The target is a DUF3168 domain-containing protein. The site addressed here is a helical surface, where a short stretch bearing exposed leucines lies beside a longer helix that presents small side chains among charged ones.

Target sequence: MTYSPKIELVSTLNSSALIKSLASGGIHNLVANDVSAFPRVVFSEIQDADADFADNKVYSFEVRYQISIFTQASTRGKETAIAAEIDRLMREIGYSRYDSQDLYETDTKVFHKARRYKKTYYQEGK

The starting design is an 82-residue minibinder: SRLAALLVRIVDRIDREAAERGASEELTEKFIAALVDAGREELTEEDIERAAREVERQVPEEESPVLDELRDAVLEELRAFR

Its first helix places Ala4 against target Ala17 and Leu18, Leu7 against Leu18, and Val8 against Leu22. On its second helix, Glu29 meets target Thr80, Ile32 covers Thr80 and Ala81, Val36 rests on Leu18, Ala84 and Glu85, and Asp37 forms a salt bridge with Arg91. All structures and binding effects described here come from computation, not from measurement. Each mutant is made from, and compared with, the best design so far, called the reference.

The E29K, V36A mutant is predicted to bind less strongly than the reference. No reliable bound arrangement emerges, so any explanation is an inference from the old contacts. The binder reverses a charge beside target Thr80 and shortens the valine that spans Leu18, Ala84 and Glu85, and either change could be responsible.

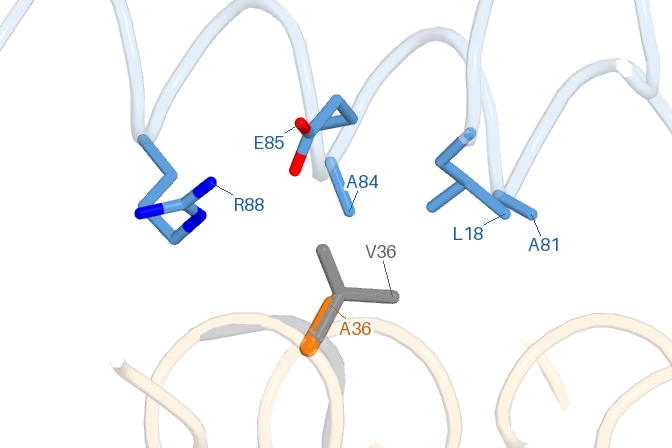
V36A, overlaid on the reference pose near Leu18, Ala84 and Glu85, with the old side chain gray, the new one orange and target residues blue. In every panel, a dashed line is a polar contact in that particular model; the text follows the consensus of the predictions, so the two can differ.

E29Y with I32V leaves a weaker predicted binder, whose placement is uncertain. Both positions originally touch target Thr80. Tyrosine adds a bulky ring there, while valine removes a carbon from the side chain that also reaches Ala81, possibly loosening the fit.

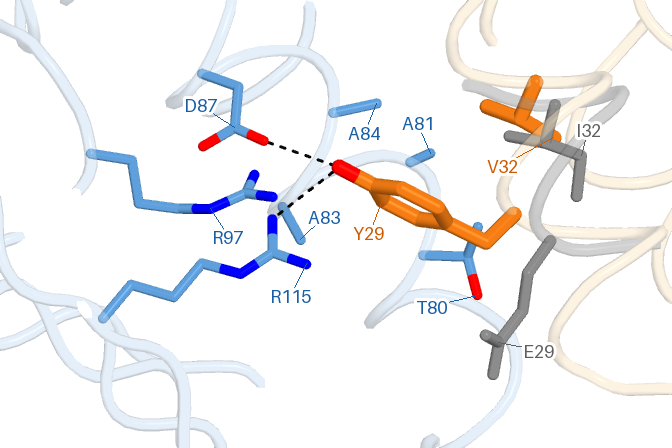
E29Y and I32V near target Thr80, Ala81 and Ala84.

The L7I, E29Y mutant is expected to bind less tightly than the reference, and its docking is unresolved. Isoleucine branches closer to the backbone than leucine and may meet target Leu18 differently. Tyr29 is shared with the previous mutant but is never tested alone.

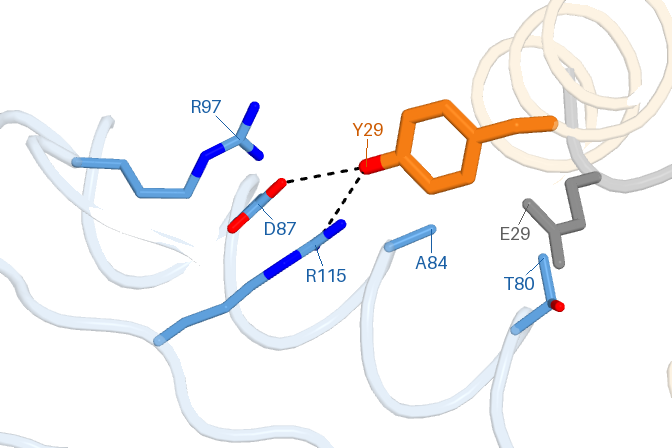
E29Y near target Thr80, Ala84 and Asp87.

After A33M and V36W, the binder shows a predicted loss in affinity and has no dependable pose. Binder Ala33 only grazes target Ala84, and Val36 already lies against it. Enlarging both plausibly holds the helices apart.

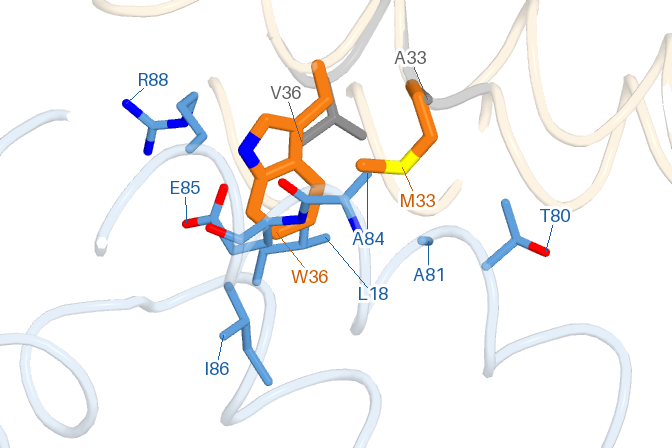
V36W and A33M, overlaid on the reference pose near target Leu18, Ala84 and Glu85.

It seems from the model that the V8Y, I32S mutant binds less strongly than the reference. Its position on the target is unsettled. Tyrosine may be too large against target Leu22, while the small, polar serine would give up most of the hydrophobic cover over Thr80 and Ala81.

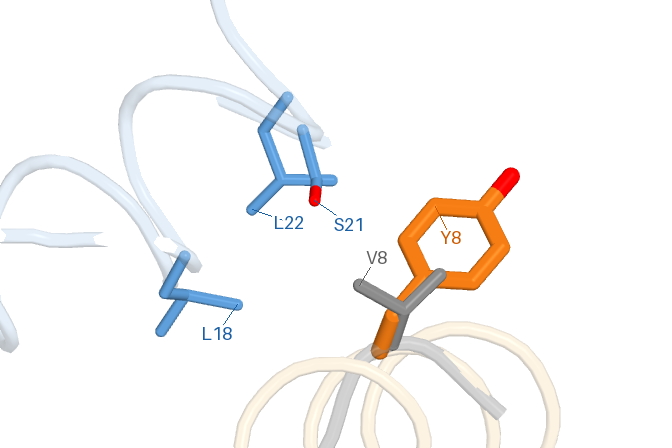
V8Y, overlaid on the reference pose near target Leu18, Ser21 and Leu22.

V11L and A33R together weaken predicted binding. Binder Val11 and Ala33 make only glancing contact with target Ala81 and Ala84, respectively. Longer side chains might be expected to close such gaps, but no credible complex emerges to show that they do.

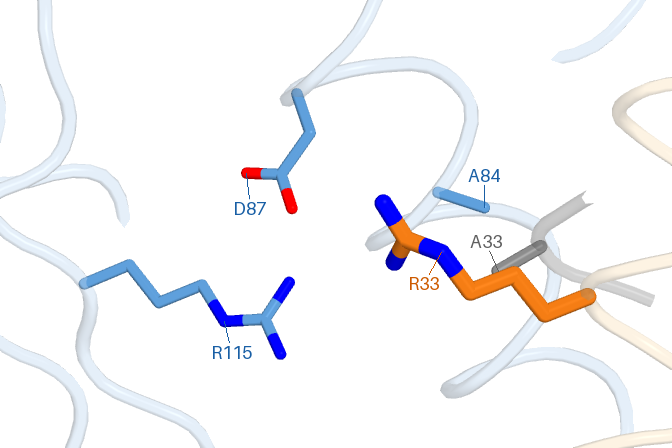
A33R near target Ala84, Asp87 and Arg115.

The A4Y, D15Y mutant is modelled as binding less tightly, without a well-defined pose. One ring replaces the methyl group lying against target Ala17 and Leu18, and the other replaces a carboxylate at the edge of Gly77. Either could crowd the surface.

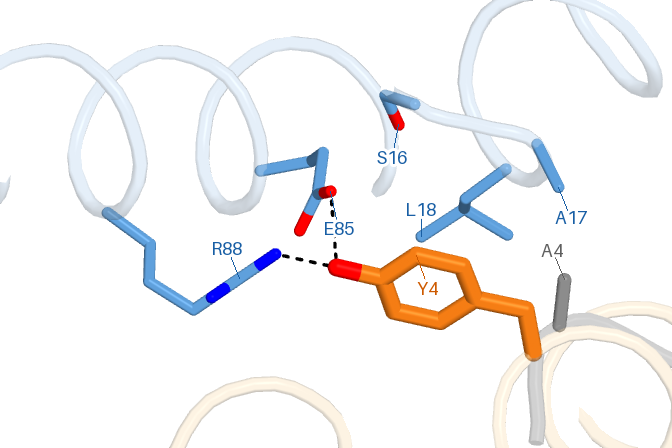
A4Y near target Ala17, Leu18 and Glu85.

With D15L and I32W, computed affinity falls relative to the reference, and the binding geometry is indeterminate. Leucine removes a hydrogen-bonding group near target Gly77, and tryptophan may be too broad for the space that isoleucine occupies over Thr80 and Ala81.

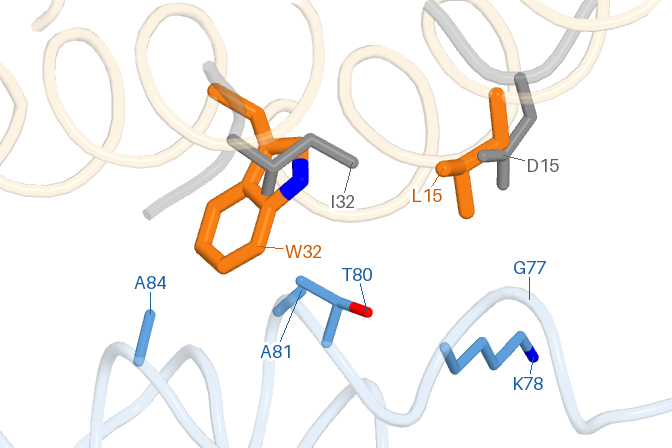
I32W and D15L near target Gly77, Thr80 and Ala81.

The A4M mutant is predicted to bind less strongly than the reference and cannot be placed reliably. Here a single mutation accounts for the result. Binder Ala4 sits against target Ala17 and Leu18, and the likeliest reading is that this close approach leaves little room for a long side chain.

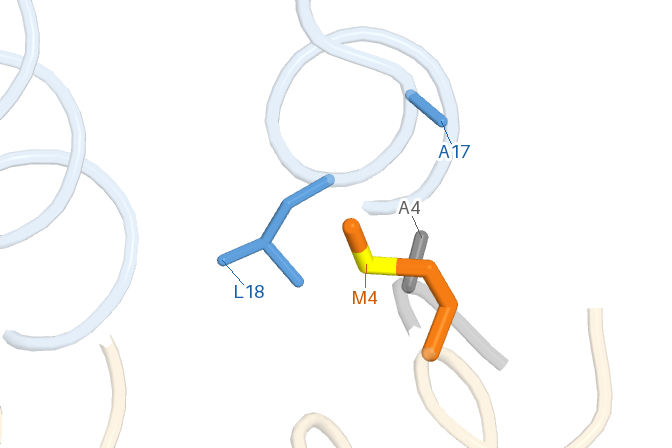
A4M beside target Ala17 and Leu18.

L7F combined with V36A gives a weaker predicted binder with no settled pose. Both positions originally contact target Leu18, so the pair adds bulk on one side of that leucine and removes it on another. The ring evidently does not make up for the shortened valine, although their separate effects are unknown.

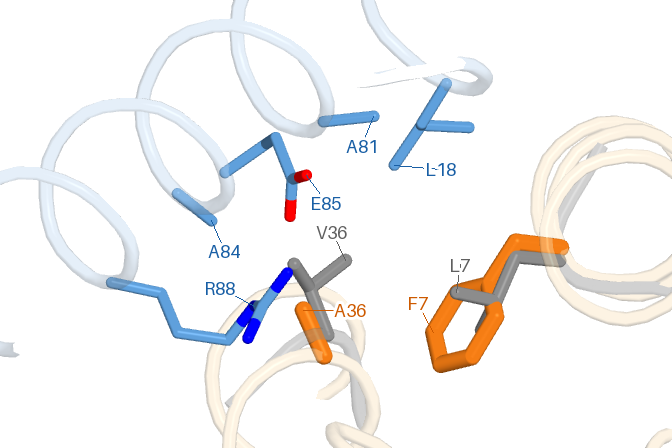
V36A and L7F, overlaid on the reference pose near target Leu18, Ala84 and Glu85.

The I32M, A33W mutant is expected to hold the target less tightly, and its orientation is unclear. Methionine replaces the compact, branched contact on target Thr80 and Ala81 with a flexible chain, while tryptophan may obstruct the approach to Ala84.

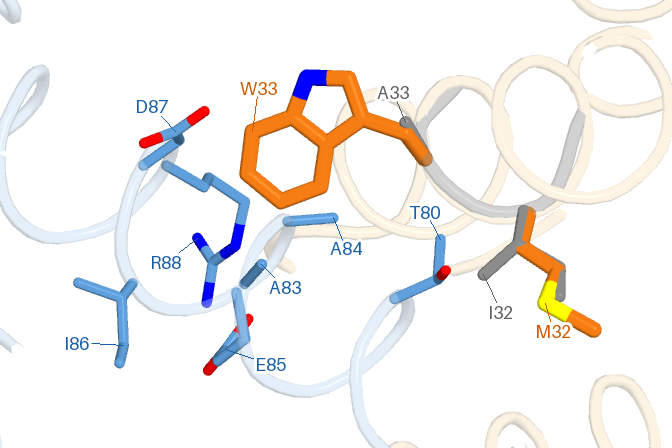
A33W and I32M, overlaid on the reference pose near target Thr80, Ala84 and Asp87.

After I32Q and G39D, predicted affinity drops and no trustworthy arrangement is found. Glutamine brings a polar amide to a largely nonpolar contact. Aspartate could in principle pair with target Arg88, which the binder's loop residue Gly39 just brushes, but there is no evidence that it does.

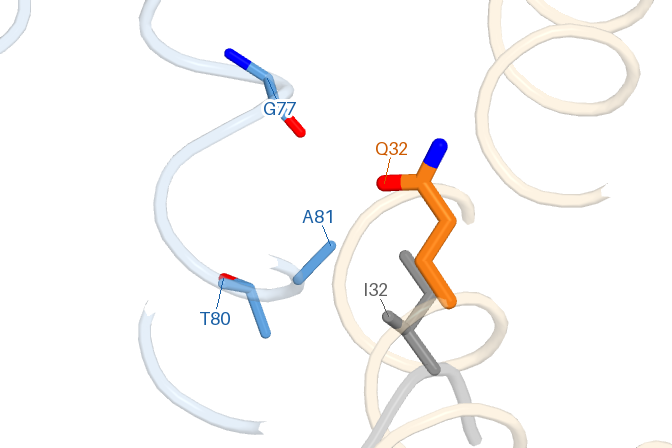
I32Q near target Gly77, Thr80 and Ala81.

The L7F, E69A mutant appears in the model to bind more strongly than the reference. Phe7 keeps the contact with target Leu18, while position 69, on the binder's fourth helix, has no persistent target contact before or after. Binder Val8 gains contact with target Ser21, and Val11 with Gly77 and Lys78, although the salt bridge from Asp37 to Arg91 is lost. The first helix may be seated more fully, but neither mutation can be credited separately. Both are carried into the new reference.

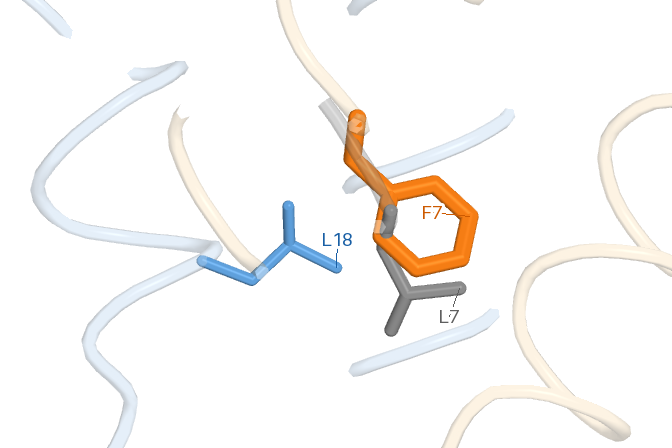
L7F beside target Leu18.

A4I with E29T leaves a much weaker predicted binder that lacks a reliable pose. In the current reference, binder Glu29 forms a salt bridge with target Arg76 as well as touching Thr80, and threonine cannot supply that charge. Isoleucine also adds bulk against Ala17, where methionine was unfavorable.

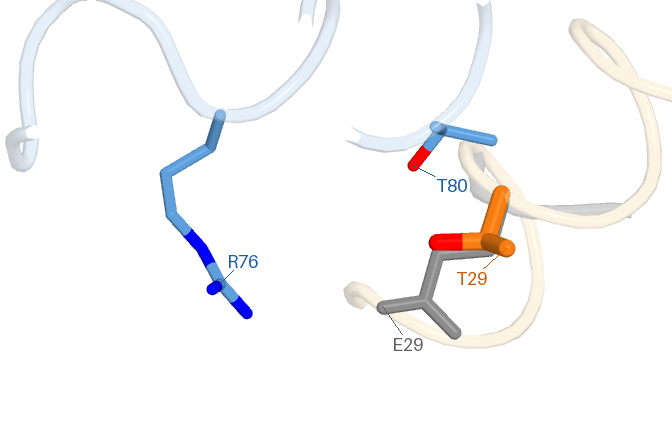
E29T, overlaid on the reference pose near target Arg76 and Thr80.

The A4Y, V11Q mutant is expected to bind far less tightly than the reference, with its placement again in doubt. Besides enlarging position 4, it replaces the binder valine now resting on target Gly77 and Lys78 with a longer, polar residue, which may fit there poorly.

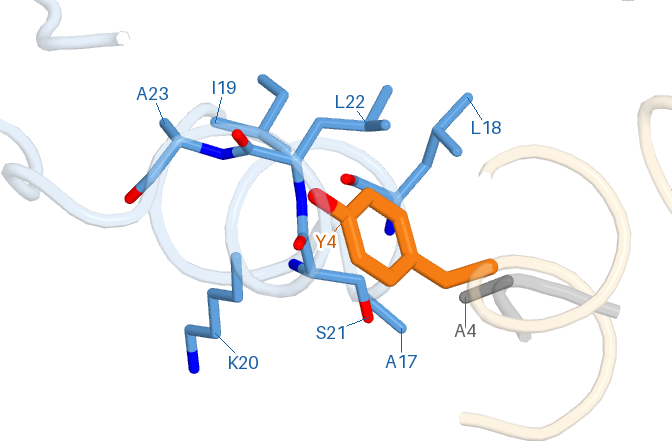
A4Y, overlaid on the reference pose near target Ala17, Leu18 and Ser21.

After F7M, the binder shows a predicted gain in affinity, and this mutant becomes the reference. Methionine touches target Leu18 just as phenylalanine does, so the contacts do not explain the difference. A flexible hydrophobic chain may simply settle more easily than a rigid ring.

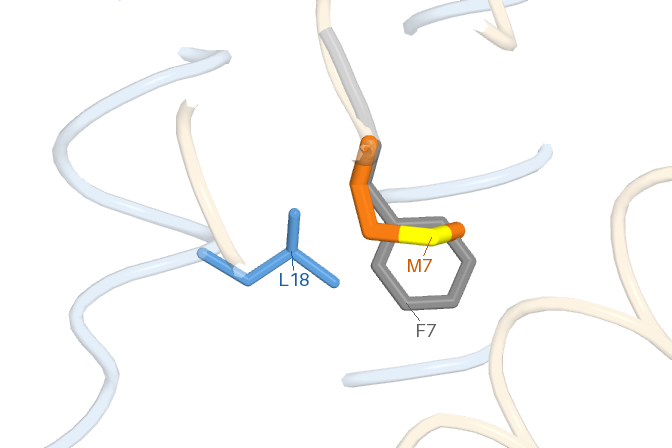
F7M beside target Leu18.

The I32L mutant is computed to bind far less strongly than the reference. Binder Ile32 covers target Gly77, Thr80 and Ala81, whereas leucine retains only Thr80. Binder Val8 also loses Ser21, and Val11 loses Gly77 and Lys78. Since the two side chains are isomers, shape is the probable cause: moving the branch seems to disturb the seating of both helices. The salt bridge from binder Asp37 to target Arg91 returns but does not compensate.

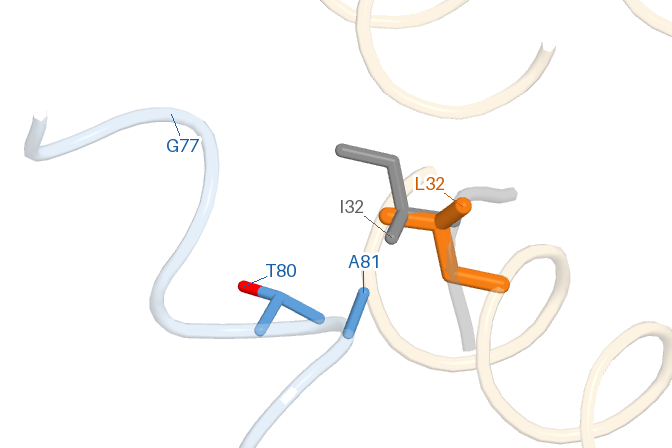
I32L near target Gly77, Thr80 and Ala81.

A4P and M7G make the binder much weaker in prediction, and no convincing complex forms. Glycine removes the side chain that meets target Leu18, and proline alters the backbone facing Ala17. Both residues also tend to destabilize helices.

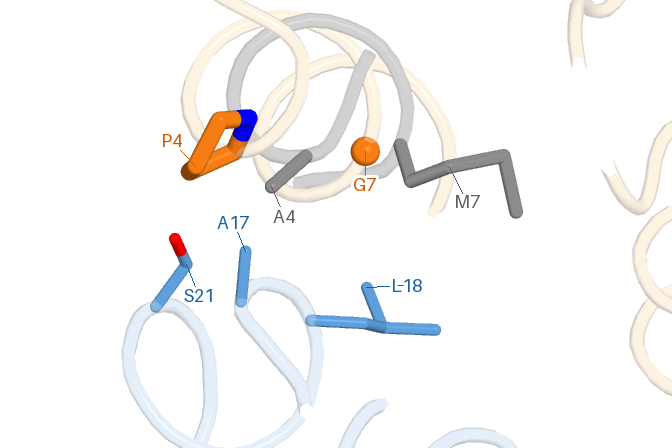
A4P and M7G, overlaid on the reference pose near target Ala17, Leu18 and Ser21.

The D37L, G39A mutant is expected to bind more tightly than the reference. Binder Asp37 has no lasting target contact in the reference, whereas Leu37 lies against target Arg88, probably using the nonpolar stem of the arginine. Position 39 makes no stable contact in either form, though alanine may stiffen the loop. The two contributions cannot be separated, and both mutations are kept.

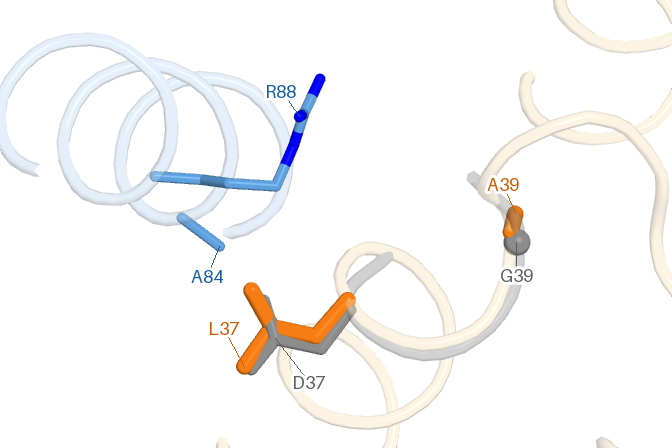
D37L and G39A near target Ala84 and Arg88.

This mutant is the best design overall. It differs from the start by L7M, D37L, G39A and E69A, is predicted to bind far better, and has a confidently modelled interface.

Final sequence: SRLAALMVRIVDRIDREAAERGASEELTEKFIAALVLAAREELTEEDIERAAREVERQVPEEESPVLDALRDAVLEELRAFR

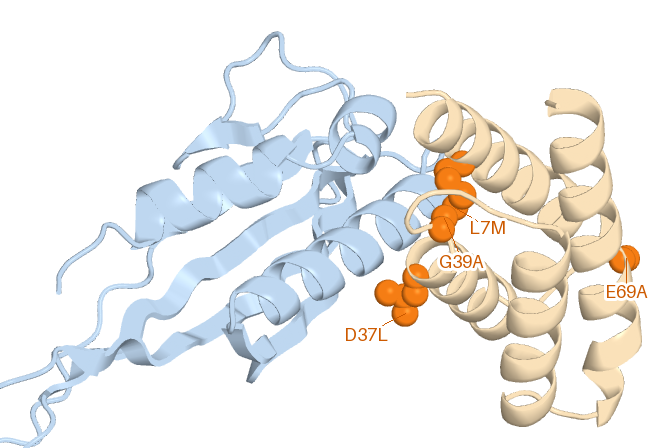
The final complex, with the target pale blue, the binder pale orange and side chains that differ from the start as orange spheres.

The predictions favor a binder that lays compact hydrophobic side chains closely against this target. On the first helix, a small Ala4 meets target Ala17, Val8 covers Ser21 and Leu22, and Val11 rests on Gly77 and Lys78. Methionine is preferred to phenylalanine at position 7, although it is not among the persistent contacts of the final complex. On the second helix, Ile32 fits over target Gly77, Thr80 and Ala81, Val36 spans Leu18, Ala81, Ala84 and Glu85, and Leu37 extends the contact to Arg88.

Acidic binder residues complete the interface: Asp15 hydrogen-bonds to the backbone of target Gly77, Glu25 pairs with Arg76, and Glu29 touches Thr80. A salt bridge to target Arg91 appears dispensable. The clearest changes to avoid are lengthening Ala4 and replacing Ile32, even with leucine. Evidence from paired mutations also argues, less directly, against bulk at position 33, replacement of Glu29 or Val36, and helix-breaking residues in the first helix.